# Fitting an antibody Fv to the charged face of DasR

The site on DasR, an HTH-type transcriptional repressor from Lactobacillus helveticus, mixes arginines and lysines with acidic residues and small nonpolar patches. A binder must cover this surface while compensating each charged group for the water it loses. No binding measurements enter this account: every structure and outcome is computed.

Target sequence: MEGEGKEISTKNISLKLCKPEKEIALQLNLTPNDQAYELIRLRLADGKPLVYNRTYLPEKIFSNLILEDLNQGTLYGILKKKYHQISVLAFEDVQAVNLTKEEANLLHVKENTASLKINRKAINDKNIPIEFTQALARGDKFVYRSKQYNE

Starting Fv: VH: QVQLQQSGPGLVKPSQTLSLTCGISGDSVSDEEKVWNWLRQSPSRGLEWLGRTYLDNRWQNDYAVSMKSRITINPDTSRNQFSLQLNSVTPEDTAVYYCARSYIDPELWRFSGLSVWGRGTLVTVSS VL: QSVLTQPPSASGTPGQRVTISCSGSSSKFAGLNINWYQQVPGKPPKLLIYYDDIRRSGVSDRFSGSKSGTSASLAISGLQSEDEADYYCEAEDYSLNSLVFGGGTKLTVL

H: and L: mark the binder's heavy and light chains, and unprefixed residues belong to the target. Numbering is sequential along each chain. Each mutant is built on the running best, initially the starting Fv.

## The heavy-chain loops and CDR-L2

With H:N57F + H:R110Q in place, the binder appears to outbind the running best. In CDR-H3, H:Arg110 lies against Lys141 and Phe142 and hydrogen bonds to the Lys141 backbone. Glutamine keeps the Phe142 contact and bonds to the Val143 backbone instead, removing a positive charge beside a lysine. In CDR-H2, H:Phe57 grazes Ser87, where asparagine had no stable partner. Charge relief is a plausible explanation, though neither substitution is isolated. Both are carried forward.

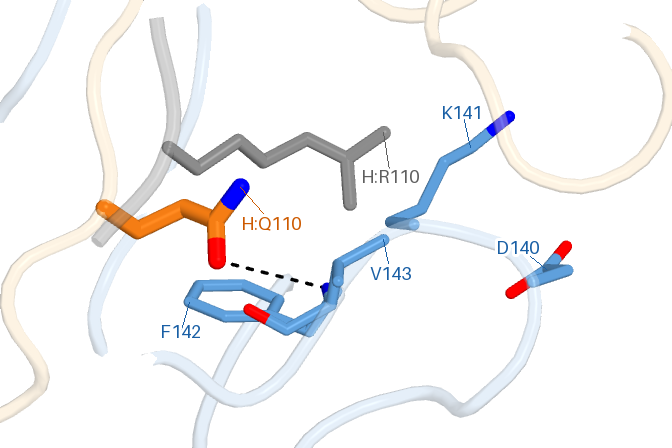
H:R110Q near Lys141, Phe142 and Val143, with the old side chain gray, the new one orange and target residues blue. In every panel, a dashed line is a polar contact in that particular model; the text follows the consensus of the predictions, so the two can differ.

According to the prediction, the H:S112R + L:D53S variant binds far worse than the running best. Beforehand, H:Ser112 sits against Ile8 and L:Asp53 forms a salt bridge with Lys141. The mutant cannot be placed reliably, so its contacts are unknown. Crowding by arginine or loss of the acid could be responsible, and both substitutions are dropped.

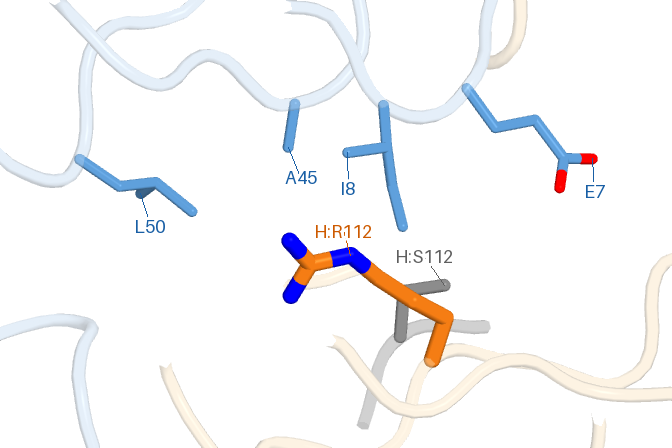
H:S112R with Glu7, Ile8, Ala45 and Leu50.

## Around Glu7, Asp46 and Lys147

The L:R56K variant is predicted to be a weaker binder than the running best. In CDR-L2, lysine retains arginine's hydrogen bond to the Gly5 backbone and its contact with Glu7, but loses the salt bridge to Asp46. Positive charge alone seems insufficient, perhaps because the broader guanidinium group can span these partners. Arginine stays.

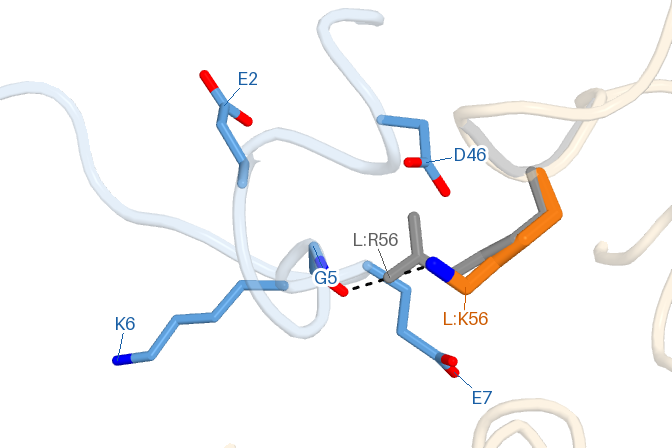
L:R56K with Gly5, Glu7 and Asp46.

With H:Q60N + H:W109F, the binder likely ranks alongside the running best. H:Asn60 keeps glutamine's hydrogen bond to Lys147 and adds one to Tyr149. H:Phe109 still touches Arg145 and Lys147, losing tryptophan's contact with Ser146. The shorter amide and smaller ring appear tolerated together, but the pair is not adopted.

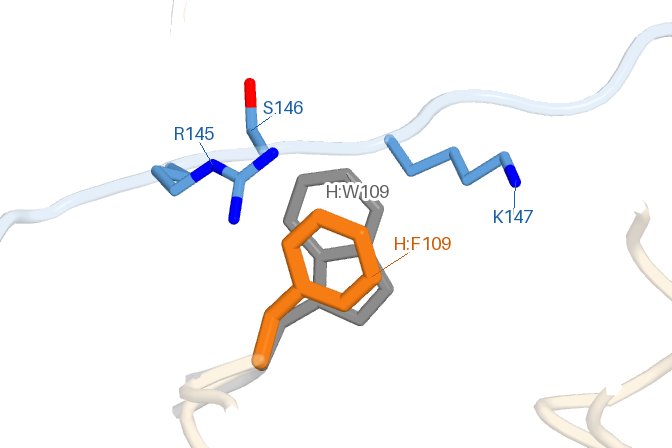
H:W109F beside Arg145, Ser146 and Lys147.

The H:S115Q mutation is expected to compromise affinity. Glutamine hydrogen bonds to Glu7 just as serine does, yet H:Ser112 loses Ile8 and L:Arg56 loses its salt bridge to Asp46. The longer side chain may disturb its neighbours, so that keeping its own bond is not enough. Serine remains.

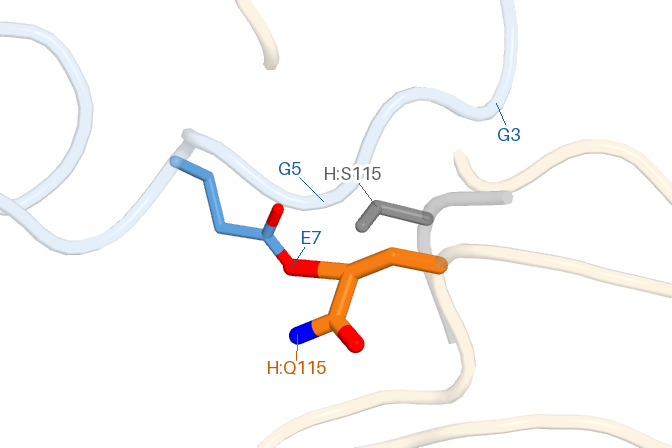
H:S115Q near Gly3, Gly5 and Glu7.

If H:Y54F is made, predicted binding is comparable to the running best. Removing the hydroxyl from this CDR-H2 ring removes a hydrogen bond to Lys147 and leaves no persistent contact. That bond seems worth little, possibly because water serves the lysine equally well. Tyrosine is retained.

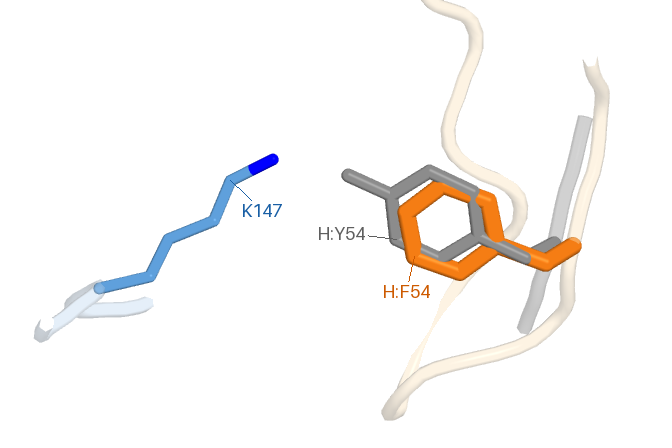
H:Y54F beside Lys147.

## CDR-H1 and CDR-H3, from Thr74 to Arg43

With H:E32D + H:W109F in place, the modelled binder appears to outbind the running best. H:Glu32 only brushes Thr74 and Gly77, whereas the shorter aspartate settles against Thr74 and hydrogen bonds to it. H:Phe109 holds none of tryptophan's contacts with Arg145, Ser146 and Lys147 steadily in this model. Its earlier neutral pairing points toward the aspartate as the source of the gain, without establishing it. Both join the running best.

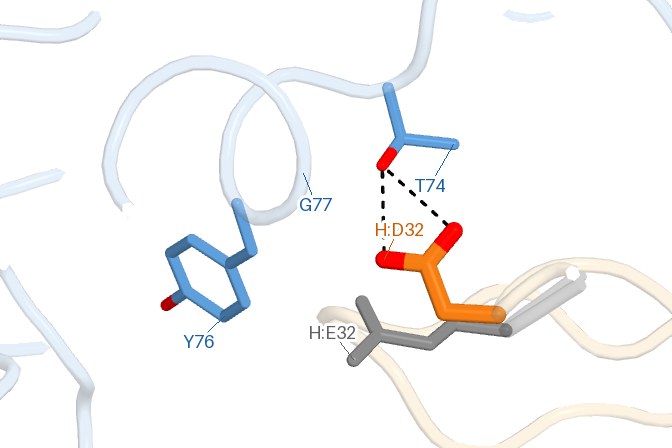
H:E32D with Thr74, Tyr76 and Gly77.

According to the prediction, the H:Y103H + H:G113A variant binds about as well as the running best. Histidine preserves tyrosine's contacts with Glu7 and Ile8 and adds a hydrogen bond to Glu7, while alanine gives up glycine's faint contact with that glutamate. The extra bond brings no evident net benefit, and neither substitution is kept.

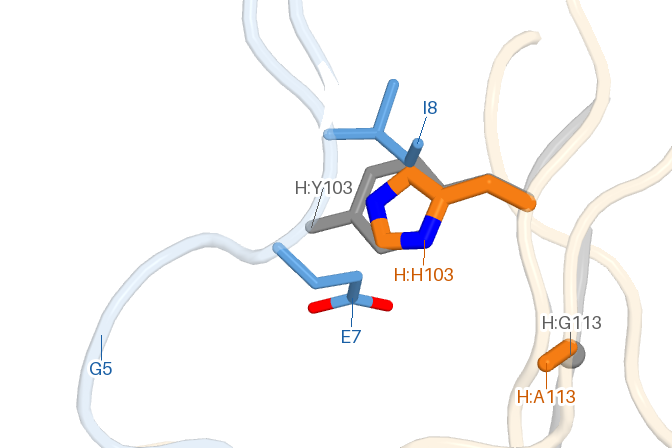
H:Y103H + H:G113A near Gly5, Glu7 and Ile8.

The H:E33D variant is computed to be a stronger binder than the running best. Shortening this CDR-H1 acid preserves its contact with Thr74 but breaks its salt bridge to Arg43. H:Glu107 now pairs with Arg43, which H:Asp105 also engages. The arginine may be better served by these CDR-H3 acids without competition from CDR-H1. The substitution is carried forward.

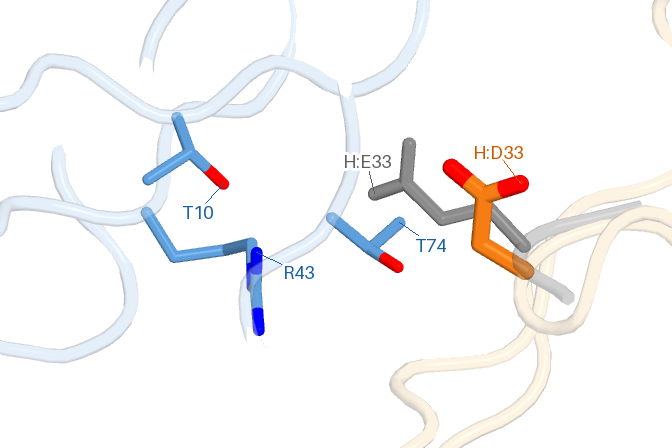
H:E33D with Thr10, Arg43 and Thr74.

With H:D105E, the binder likely ranks below the running best. Glutamate keeps aspartate's salt bridge to Arg43 and extends to Phe142. However, H:Asp33 now pairs with Arg43, and H:Glu107 loses both that arginine and Tyr76. The extra methylene apparently rearranges a favorable charge network, so aspartate stays.

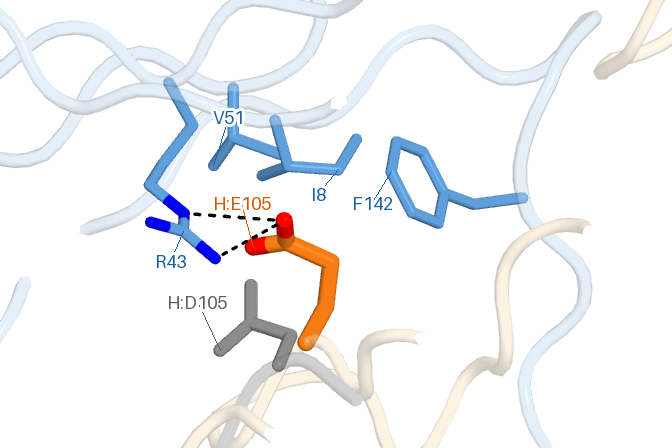
H:D105E among Ile8, Arg43, Val51 and Phe142.

The H:Y54V + H:D105E mutation is predicted to compromise affinity. Valine loses tyrosine's hydrogen bond to Lys147. H:Glu105 again holds Arg43 and reaches Phe142, while H:Glu107 loses its salt bridges to both Arg41 and Arg43. Since H:D105E is unfavorable alone, it could account for the decline, leaving valine's effect unresolved. Both are discarded.

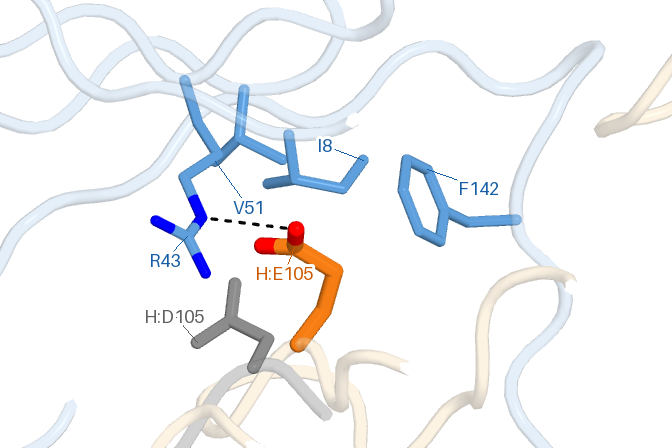
H:D105E, from the double mutant, with Arg43, Val51 and Phe142.

## CDR-H3 and the light-chain tyrosines

If H:E107Y + L:Y50N is made, binding is likely to be poorer than the running best. H:Tyr107 trades glutamate's salt bridges with Arg41 and Arg43 for hydrogen bonds to Arg41, Glu131 and Thr133 and broad surface contact. In the framework, L:Tyr50 covers Glu7, Ala45 and Asp46 and hydrogen bonds to Glu7 and Asp46, whereas asparagine hardly reaches Glu7. The new contacts apparently cannot repay the combined losses, and the pair is dropped.

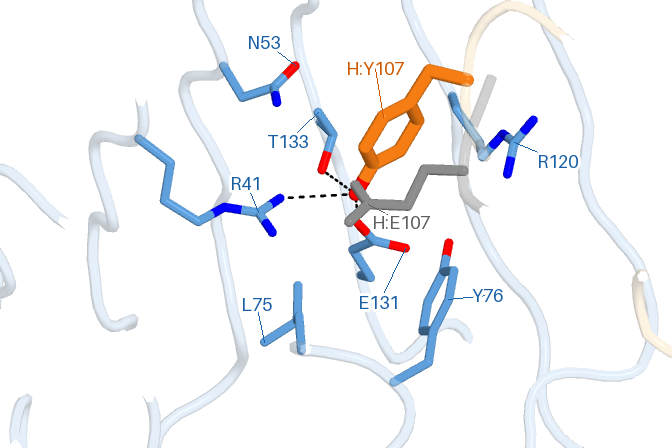
H:E107Y with Arg41, Arg120, Glu131 and Thr133.

With H:E107D + L:Y51T in place, the binder is predicted to underperform the running best by a wide margin. H:Asp107 keeps the salt bridge to Arg43 but exchanges Arg41 for Arg120. L:Tyr51 lies across Ala45, Leu50 and Lys141, with a backbone hydrogen bond to the lysine, while threonine merely skims Lys141. Uncovering this patch may be costly, although the shorter acid could share the blame. Neither is kept.

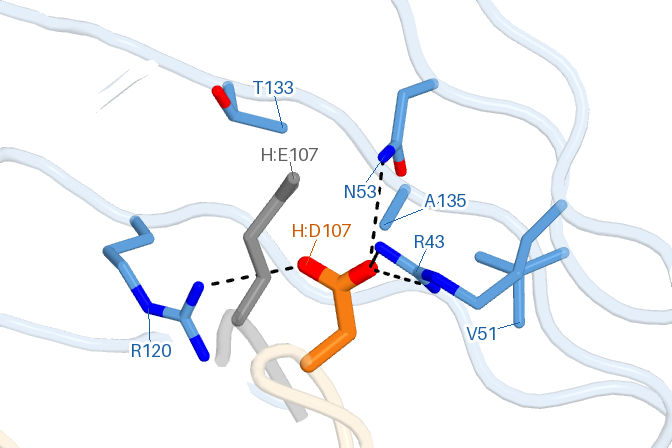
H:E107D near Arg43, Asn53, Arg120 and Ala135, with the old binder superposed on the new pose.

According to the prediction, the L:D52T + L:Y94P variant binds much like the running best. L:Asp52 is only marginally in contact with Asp140 and Lys141, and threonine is similarly peripheral. In CDR-L3, proline gives up tyrosine's packing against Val143 and most of its contact with Arg145. Neither position seems to carry much of the binding, and the running best is unchanged.

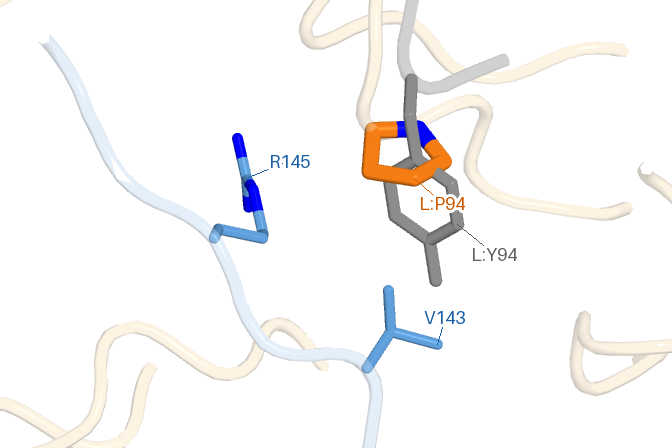
L:Y94P beside Val143 and Arg145.

The L:Y50F + L:R56Y variant is expected to be a far weaker binder than the running best. L:Phe50 still covers Glu7 and Ala45 but loses tyrosine's hydrogen bonds to the Glu7 backbone and Asp46. L:Tyr56 keeps Gly5 and Glu7 but lacks arginine's salt bridge to Asp46. Depriving that carboxylate of both partners plausibly explains the large decline. The pair is discarded.

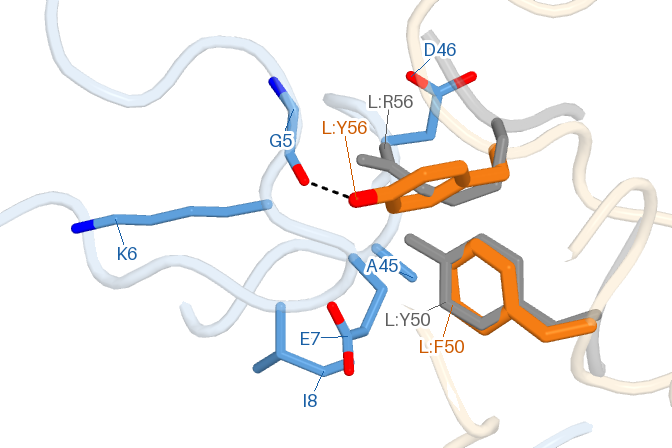
L:Y50F + L:R56Y with Gly5, Glu7, Ala45 and Asp46.

## The aromatic rim

With H:F57G + H:Y103H, the binder likely ranks alongside the running best. Glycine removes the contacts that H:Phe57 now makes with Ile86 and Val88, and histidine again adds a hydrogen bond to Glu7 while staying against Ile8. Unless the effects cancel, the phenylalanine contributes little. Neither substitution is adopted.

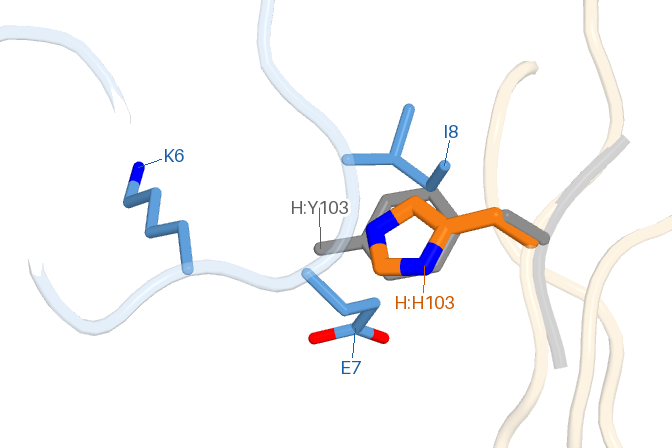
H:Y103H near Lys6, Glu7 and Ile8.

The H:F109E + L:Y94A mutation is predicted to spare affinity. H:Phe109 rests against Arg145 and Lys147 in the current model, whereas glutamate scarcely meets Arg145 and forms no salt bridge. L:Ala94 keeps tyrosine's contact with Arg145 but loses Val143. Both rings appear dispensable, and the running best stands.

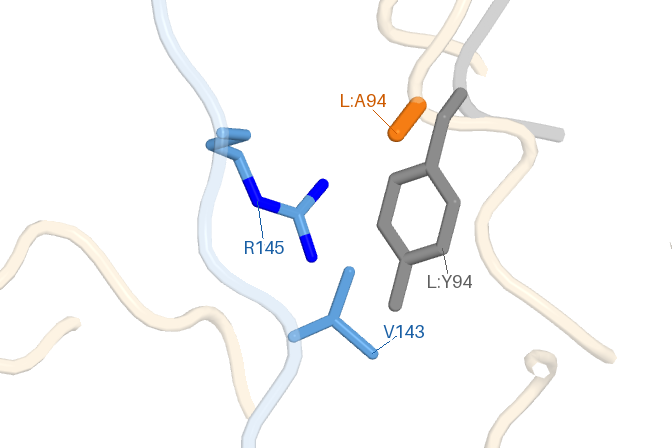
L:Y94A beside Val143 and Arg145.

## What the predictions favor

The overall best carries H:E32D + H:E33D + H:N57F + H:W109F + H:R110Q, with the light chain unchanged. It has a confidently modelled interface and is predicted to bind far better than the starting Fv.

Final Fv: VH: QVQLQQSGPGLVKPSQTLSLTCGISGDSVSDDDKVWNWLRQSPSRGLEWLGRTYLDFRWQNDYAVSMKSRITINPDTSRNQFSLQLNSVTPEDTAVYYCARSYIDPELFQFSGLSVWGRGTLVTVSS VL: QSVLTQPPSASGTPGQRVTISCSGSSSKFAGLNINWYQQVPGKPPKLLIYYDDIRRSGVSDRFSGSKSGTSASLAISGLQSEDEADYYCEAEDYSLNSLVFGGGTKLTVL

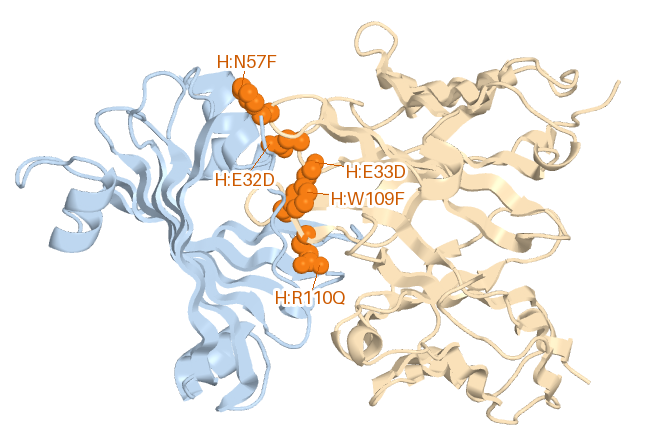
The whole final complex, with the target pale blue, the binder pale orange and side chains that differ from the start as orange spheres.

Around Glu7 and Asp46, the predictions favor arginine at L:56 and a small serine at H:115. Paired substitutions also support keeping the hydroxyl-bearing ring of L:Tyr50, the aromatic cover of L:Tyr51 over Ala45 and Leu50, L:Asp53 opposite Lys141, and H:Ser112 beside Ile8.

Around Arg41, Arg43 and Thr74, the length of each acid appears to matter. Aspartate is favored at H:33 and H:105, and, on paired evidence, so are H:Asp32 and H:Glu107. Neutral H:Gln110 seems to suit the backbone near Phe142. Positions H:54, H:57, H:103, H:109 and L:94 look more permissive.

The models argue against stripping Asp46 of its partners, adding bulk near Glu7 and Ile8, and assuming that a same-charge swap or an extra contact will help. A substitution can keep its own bond and still cost its neighbours theirs.